User: The target is a DUF1738 domain-containing protein from Arcobacteraceae, possibly a single domain of it: MKTTTVEKLFVETVESAMSAIKFPKTKSQINGSTGRSYTKVNQLLLISSQTINKYESNEWLSKEQAESLNLSIMKDTKGTMLFSTNIKEDANNTYVDKESGEVKPFKVKTYNYYYVFNLDQLEQKKQKENKA

The starting design is this minibinder: EIKLTEQETRNAATFFRAFIKWIALKNGLSEKEYKRILRSFLKNPKLVRKFLRAYAEFMKKELKPSPYGPPPGDGGDGDEYFLAFMKEFLSQP

Predicted starting complex, target first:
């Protein structure tokens, strides 16, 4: 069976960090804006990214959070994909609530991704000429 | 044929290592056993293809960009993603 470019890159990327695997003694990965630890799958995703990319920091920020701290994302770097779930109301699918008598929407769970960046991927923004 | 960009492929590698680590932790496996699973998996082109097909399908079918950015909390819904992915992986030929 012939190995494709995608398969080769995947294998190489996983293998590149095999010697750096530390289990389970990696520092807890934290949200750099709130100081709170990520939990469950997102913690594992961040540890995996830190290992593969050899980041030293255990702190992560979204693009928006980095910008609010006057940090910019280094050129040609890519964020780490994390997951979230959201609950939203389906306005097209309703029921009558037995206790209140009100027409209420059913709730649906949506699955979403977002990106965060290790502090090692961030740099201080260039000083503006008219900053003061 | 597996259609992933270079960046998507690198994301799949990050996800793969985390997914196998999750399995290892749930089964009480050691670091040596975790590394052995990774190596064994990577040496099997059929398993690598199965994983990558499952990853591509899962990303296509199930995930959308967050309209709200990162959640404020700790991201405490994570296990259900790996459980859902496991189901997709097992369903691949």
């Amino acid at each position: 069976m012939k190995t494709t470019t995608v398969e080769k890159l995947f294998v190489e990327t996983v293998e590149s960090a095999m010697s750096a695997i530390k289990f389970p003694k990696t520092k807890s990965q934290i949200n750099g804006s709130t100081g709170r630890s990520y939990t469950k799958v997102n913690q594992l995703l961040l540890i995996s990214s830190q290992t593969i990319n050899k980041y030293e920091s255990n702190e992560w920020l979204s693009k928006e959070q980095a910008e609010s701290l006057n940090l910019s994302i280094m050129k040609d770097t890519k964020g780490t994909m994390l997951f979230s779930t959201n609950i939203k109301e389906d306005a097209n699918n309703t029921y009558v609530d037995k206790e209140s008598g009100e027409v209420k929407p059913f709730k649906v769970k949506t699955y979403n991704y977002y990106y965060v960046f290790n502090l090692d991927q961030l740099e201080q923004k260039k000083q503006k000429e008219n900053k003061a | 044929e597996i259609k992933l960009t270079e960046q998507e492929t690198r994301n799949a590698a990050t996800f793969f290592r985390a997914f196998i680590k999750w399995i290892a932790l749930k089964n009480g496996l050691s670091e040596k056993e975790y590394k052995r699973i990774l190596r064994s998996f990577l040496k099997n082109p059929k398993l690598v293809r199965k994983f990558l097909r499952a990853y591509a399908e899962f990303m296509k079918k199930e995930l959308k960009p967050s309209p709200y950015g990162p959640p404020p909390g700790d991201g405490g819904d994570g296990d259900e993603y790996f459980l859902a992915f496991m189901k997709e992986f097992l369903s691949q030929p």

How does it sit?

Expert: Every structure and binding outcome here is computed, not measured. The binder's first three helices surround a hydrophobic patch including target Phe10 and Val14, and its first helix also crosses target Leu44 and Ser48. A long binder loop pairs backbones with the target strand at Tyr111 to Tyr113, and the last helix meets target Val41 and Phe83.

User: With the start as incumbent, does a binder with isoleucine in place of Ala13 and methionine in place of Phe16 make a stronger partner?

Expert: No, a weaker one is predicted. Both original residues touch target Phe10, Ala13 also reaching target Thr13 and Phe16 target Val14. Neither replacement keeps a steady contact, suggesting a poorer fit.

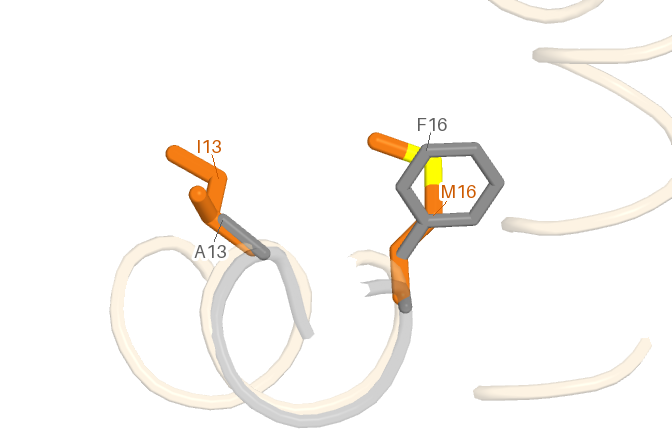
Isoleucine 13 and methionine 16 (orange) replace the old side chains (gray, overlaid on the new pose), with no target residue (blue) near enough to draw. These views use one predicted model apiece and draw its polar contacts as dashes; only those that persist from model to model count as bonds in the text.

User: Does binding survive serine in place of Asp77 and valine in place of Gly78?

Expert: No, predicted binding weakens sharply, with no reliable pose. These loop residues only graze target Ser84, Thr85 and Val41, so branched valine may instead restrict the loop's shape.

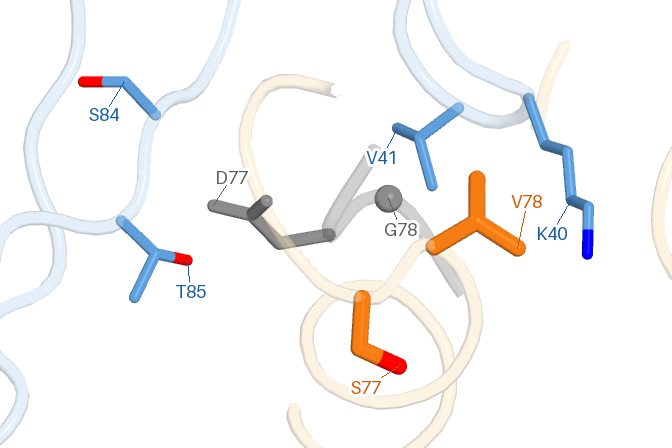
Serine 77 and valine 78 with target Lys40, Val41, Ser84 and Thr85.

User: Is glutamine in place of Phe16, with methionine in place of Tyr34, an improvement or a regression?

Expert: A large predicted regression, without a trustworthy pose. The variant gives up aromatic rings against target Phe10 and Val14, and against target Ile21 and Phe23. Polar glutamine probably suits such a surface poorly.

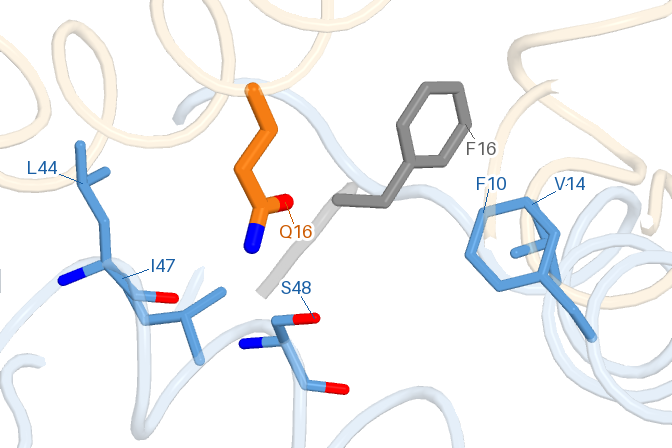
Glutamine 16, overlaid on the earlier pose, near target Phe10 and Val14.

User: Do alanine in place of Pro65 and leucine in place of Gly75 make a stronger partner?

Expert: No, a much weaker one in the model. Alanine still touches target Tyr113 but loses proline's backbone hydrogen bond to target Asn112, while leucine merely brushes target Arg36. Either mutation could disturb the loop.

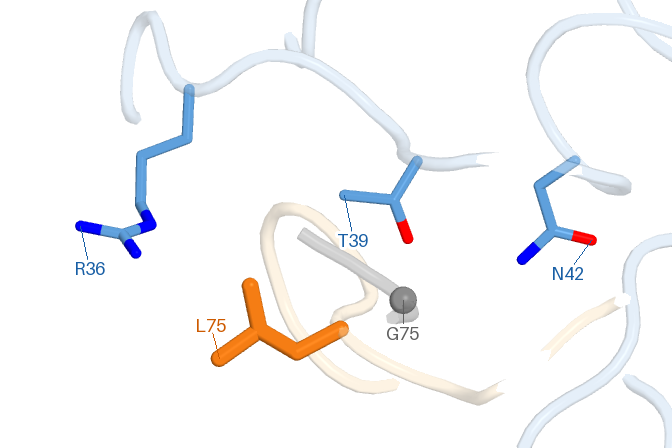
Leucine 75 with target Arg36, Thr39 and Asn42.

User: Does binding survive methionine in place of Leu63 and proline in place of Tyr81?

Expert: Yes, and it is predicted to improve, making this the incumbent. Both positions still rest on target Phe83 and Tyr111, with 63 also on target Asn112 and Tyr113. Unchanged contacts leave the gain unexplained, though methionine may fit better or proline steady the last helix.

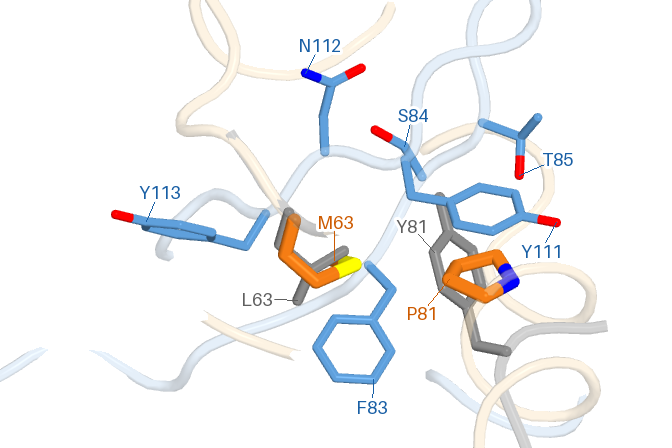
Methionine 63 and proline 81 near target Phe83, Tyr111 and Tyr113.

User: Improvement or regression: isoleucine in place of Phe16, phenylalanine in place of Leu42 and aspartate in place of Gly78?

Expert: Neither; it is computed to be on par, so the incumbent stays. Isoleucine keeps target Phe10 but loses target Val14, phenylalanine trades target Phe10 for Met18, and aspartate hardly engages. The hydrophobic patch apparently tolerates some reshuffling, and 78 need not be glycine.

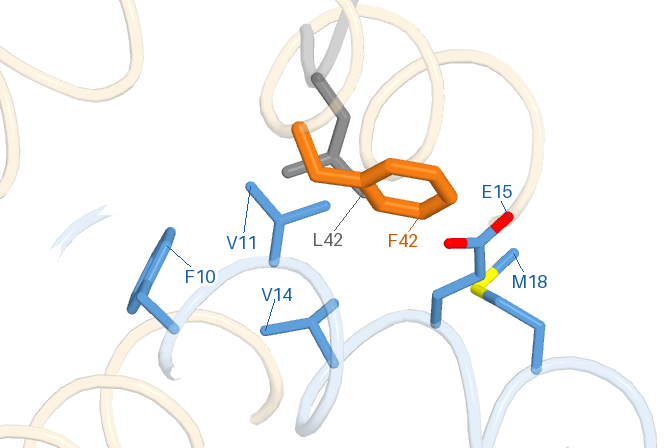
Phenylalanine 42 with target Phe10, Val11, Val14, Glu15 and Met18.

User: Do methionine in place of Phe15 and arginine in place of Lys64 give a stronger partner?

Expert: No, a far weaker one is expected. Methionine still touches target Phe83 and arginine keeps the backbone bonds to the target strand, so contacts offer no explanation. Losing an aromatic partner for target Phe83 is one possibility.

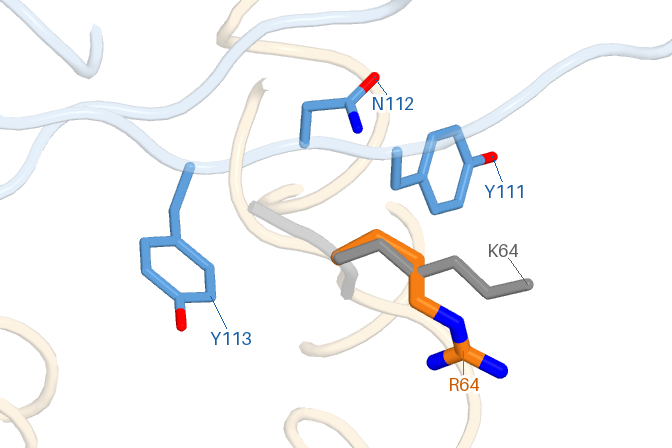
Arginine 64 with target Tyr111, Asn112 and Tyr113.

User: Does binding survive glutamine in place of Arg10, lysine in place of Phe16 and arginine in place of Lys35?

Expert: No, modelled binding falls steeply and the pose is uncertain. Arg10 and Lys35 lie against target Leu9 and Met18, but the likeliest culprit is a charge facing target Phe10 and Val14.

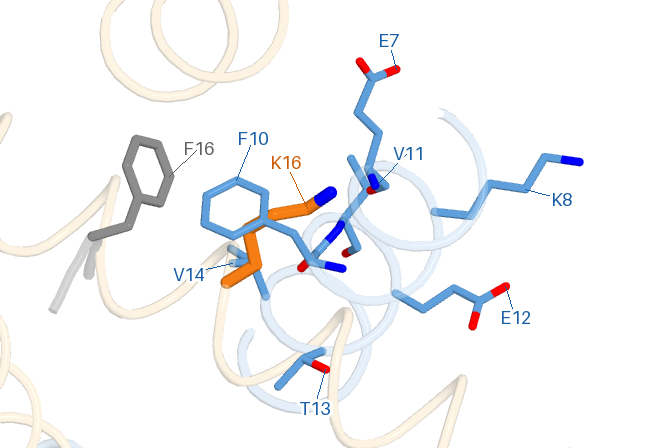
Lysine 16, overlaid on the earlier pose, near target Phe10, Val11 and Val14.

User: Are glutamine in place of Trp22 and tyrosines in place of Arg49 and Glu80 an improvement or a regression?

Expert: A severe predicted regression, with no dependable pose. The variant removes the ring against target Leu44 and the charges forming salt bridges with target Glu7 and Lys109. Any of these could matter.

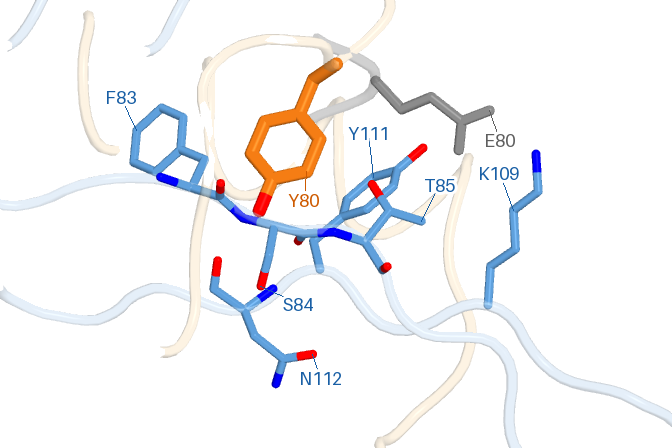
Tyrosine 80, overlaid on the earlier pose, near target Phe83, Lys109 and Tyr111.

User: Do isoleucine in place of Phe41 and glutamate in place of Asp79 make a stronger partner?

Expert: Yes, stronger by prediction, and it becomes the incumbent. Binder position 41 has no steady target contact either way, and 79 only skims target Val41 before and after. Binder Asp74 gains a backbone hydrogen bond to target Tyr114, so the benefit may be indirect.

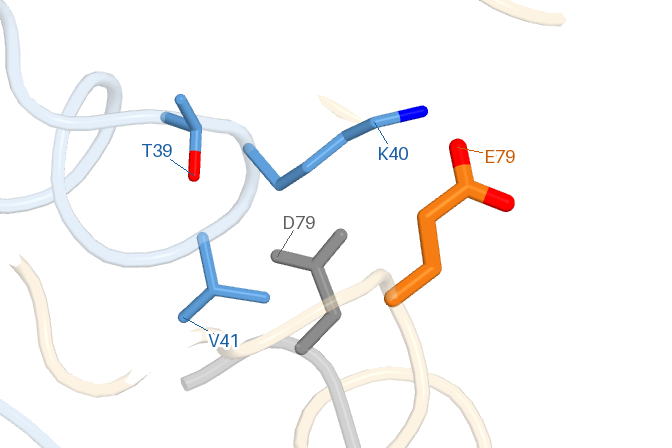
Glutamate 79 with target Thr39, Lys40 and Val41.

User: Does binding survive asparagine in place of Lys64 and serine in place of Pro65?

Expert: No, it is predicted to weaken greatly. Position 64 keeps its backbone bond to target Tyr111 but loses the one to target Tyr113, and both positions lose theirs to target Asn112. The strand pairing seems to fray.

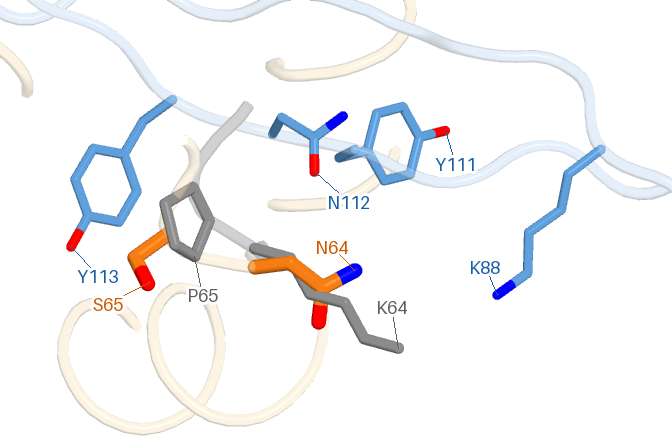
Asparagine 64 and serine 65 with target Tyr111, Asn112 and Tyr113.

User: Improvement or regression: tryptophan in place of Leu52 and phenylalanine in place of Tyr55?

Expert: A large computed regression. Phenylalanine settles more firmly on target Met81, but tryptophan loses leucine's hold on target Glu7 and Phe10, and the binder's first helix slips off target Val6 and Leu9. Tryptophan may be too bulky.

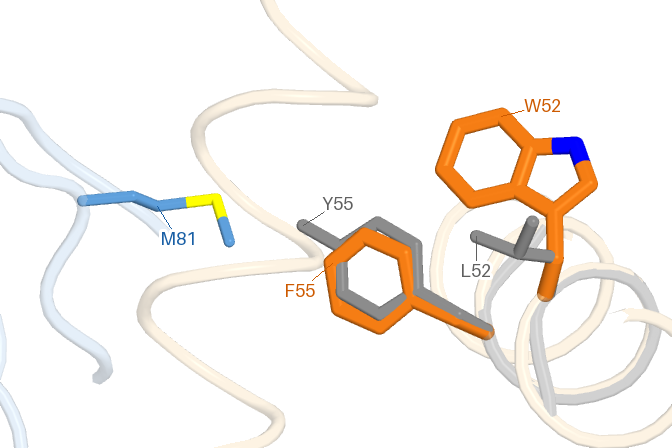
Tryptophan 52 and phenylalanine 55 with target Met81, the old binder overlaid on the new pose.

User: Do isoleucine in place of Arg17 and arginines in place of Lys46 and Lys64 give a stronger partner?

Expert: Yes, a stronger predicted partner, and the new incumbent. Isoleucine gives up arginine's hydrogen bonds to the target backbone and its contact with target Ile21, but keeps target Val14 and Ile52 and adds Ser48. A nonpolar side chain plausibly suits that site, though the credit cannot be separated. Position 46 stays off the interface, and 64 keeps its bonds.

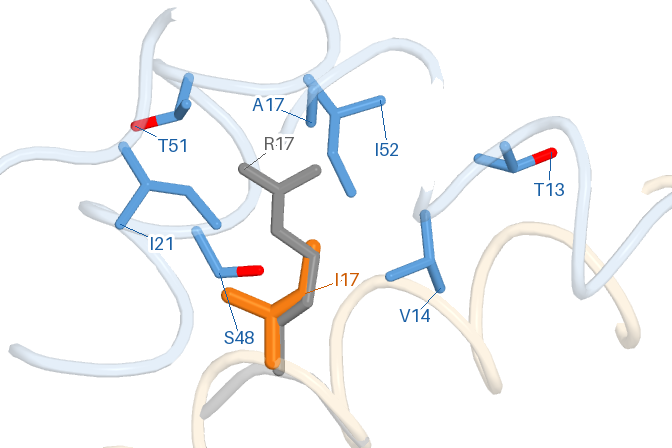
Isoleucine 17 near target Val14, Ile21, Ser48 and Ile52.

User: Does binding survive isoleucine in place of Val48 and lysine in place of Arg64?

Expert: Yes, intact in the model, so the incumbent stands. Isoleucine keeps target Glu7 and Phe10 but loses Val11. Position 64 bonds through its backbone with either residue, which casts suspicion on methionine 15 for the earlier loss.

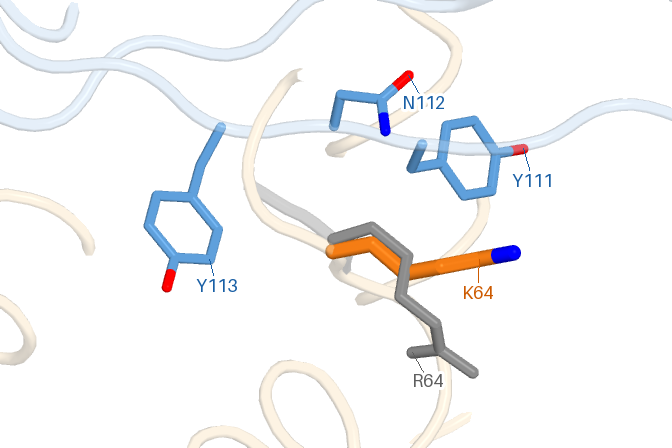
Lysine 64 with target Tyr111, Asn112 and Tyr113.

User: Is valine in place of Thr9, with tyrosine in place of Glu62, an improvement or a regression?

Expert: Neither; it is predicted to match the incumbent, which remains. Valine, shaped like threonine, covers the same target Val6, Leu9 and Phe10, and position 62 still scarcely reaches target Tyr111.

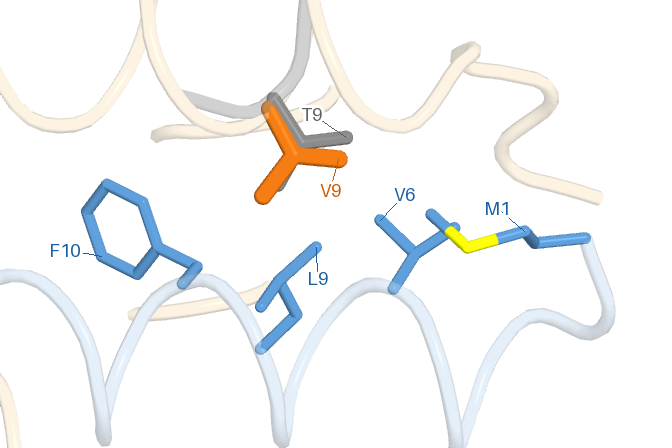
Valine 9 with target Met1, Val6, Leu9 and Phe10.

User: Do phenylalanine in place of Ala18 and isoleucine in place of Tyr34 make a stronger partner?

Expert: No, a much weaker one is computed. Phenylalanine adds target Val41 to alanine's Leu44 and Leu45, but binder Thr14 loses its backbone hydrogen bond to target Ser48, suggesting crowding. Isoleucine also loses tyrosine's contacts with target Ile21 and Phe23.

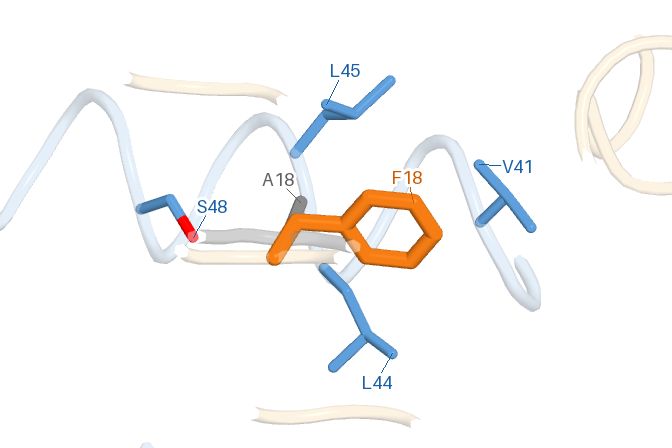
Phenylalanine 18 with target Val41, Leu44, Leu45 and Ser48.

User: Does binding survive lysine in place of Arg10, valine in place of Ile17 and methionine in place of Leu42?

Expert: Yes, predicted binding is about level, and the incumbent is kept. Lysine loosens from target Leu9, valine loses target Ile52 and methionine loses target Phe10. New contacts from the binder's loop may compensate.

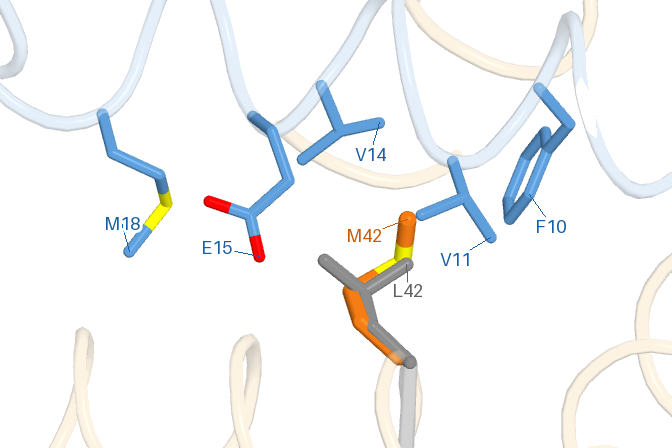
Methionine 42 with target Phe10, Val11, Val14, Glu15 and Met18.

User: Which design is best overall?

Expert: The one carrying Ile17, Ile41, Arg46, Met63, Arg64, Glu79 and Pro81, predicted to bind far better than the start, with a confident interface: EIKLTEQETRNAATFFIAFIKWIALKNGLSEKEYKRILRSILKNPRLVRKFLRAYAEFMKKEMRPSPYGPPPGDGGDGEEPFLAFMKEFLSQP

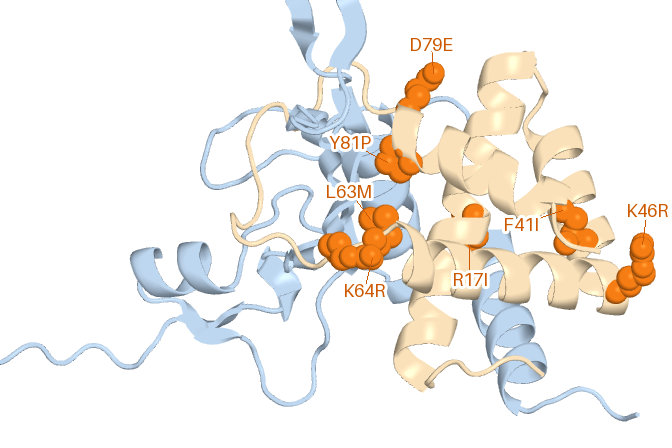
The final complex, target pale blue and binder pale orange, with changed side chains as orange spheres.

User: What does this target want from a binder?

Expert: The predictions favor hydrophobic cover for target Phe10 and Val14, from binder positions 16, 17, 42, 48 and 52. They also favor aromatic Phe15 and Tyr34 against target Phe83 and Phe23, and small Ala13 and Ala18 where the first helix lies close. Along the target strand, they favor Met63, lysine or arginine at 64, and Pro65, with backbone pairing intact. The best design also has Pro81 on target Phe83, Trp22 on target Leu44, and salt bridges from Arg49 and Glu79 to target Glu7 and Lys40.

Because mutations come in groups, individual preferences are inferences. The predictions argue against polar residues at 16, extra bulk at 13, 18 or 52, and large hydrophobic or branched residues replacing the loop glycines at 75 and 78.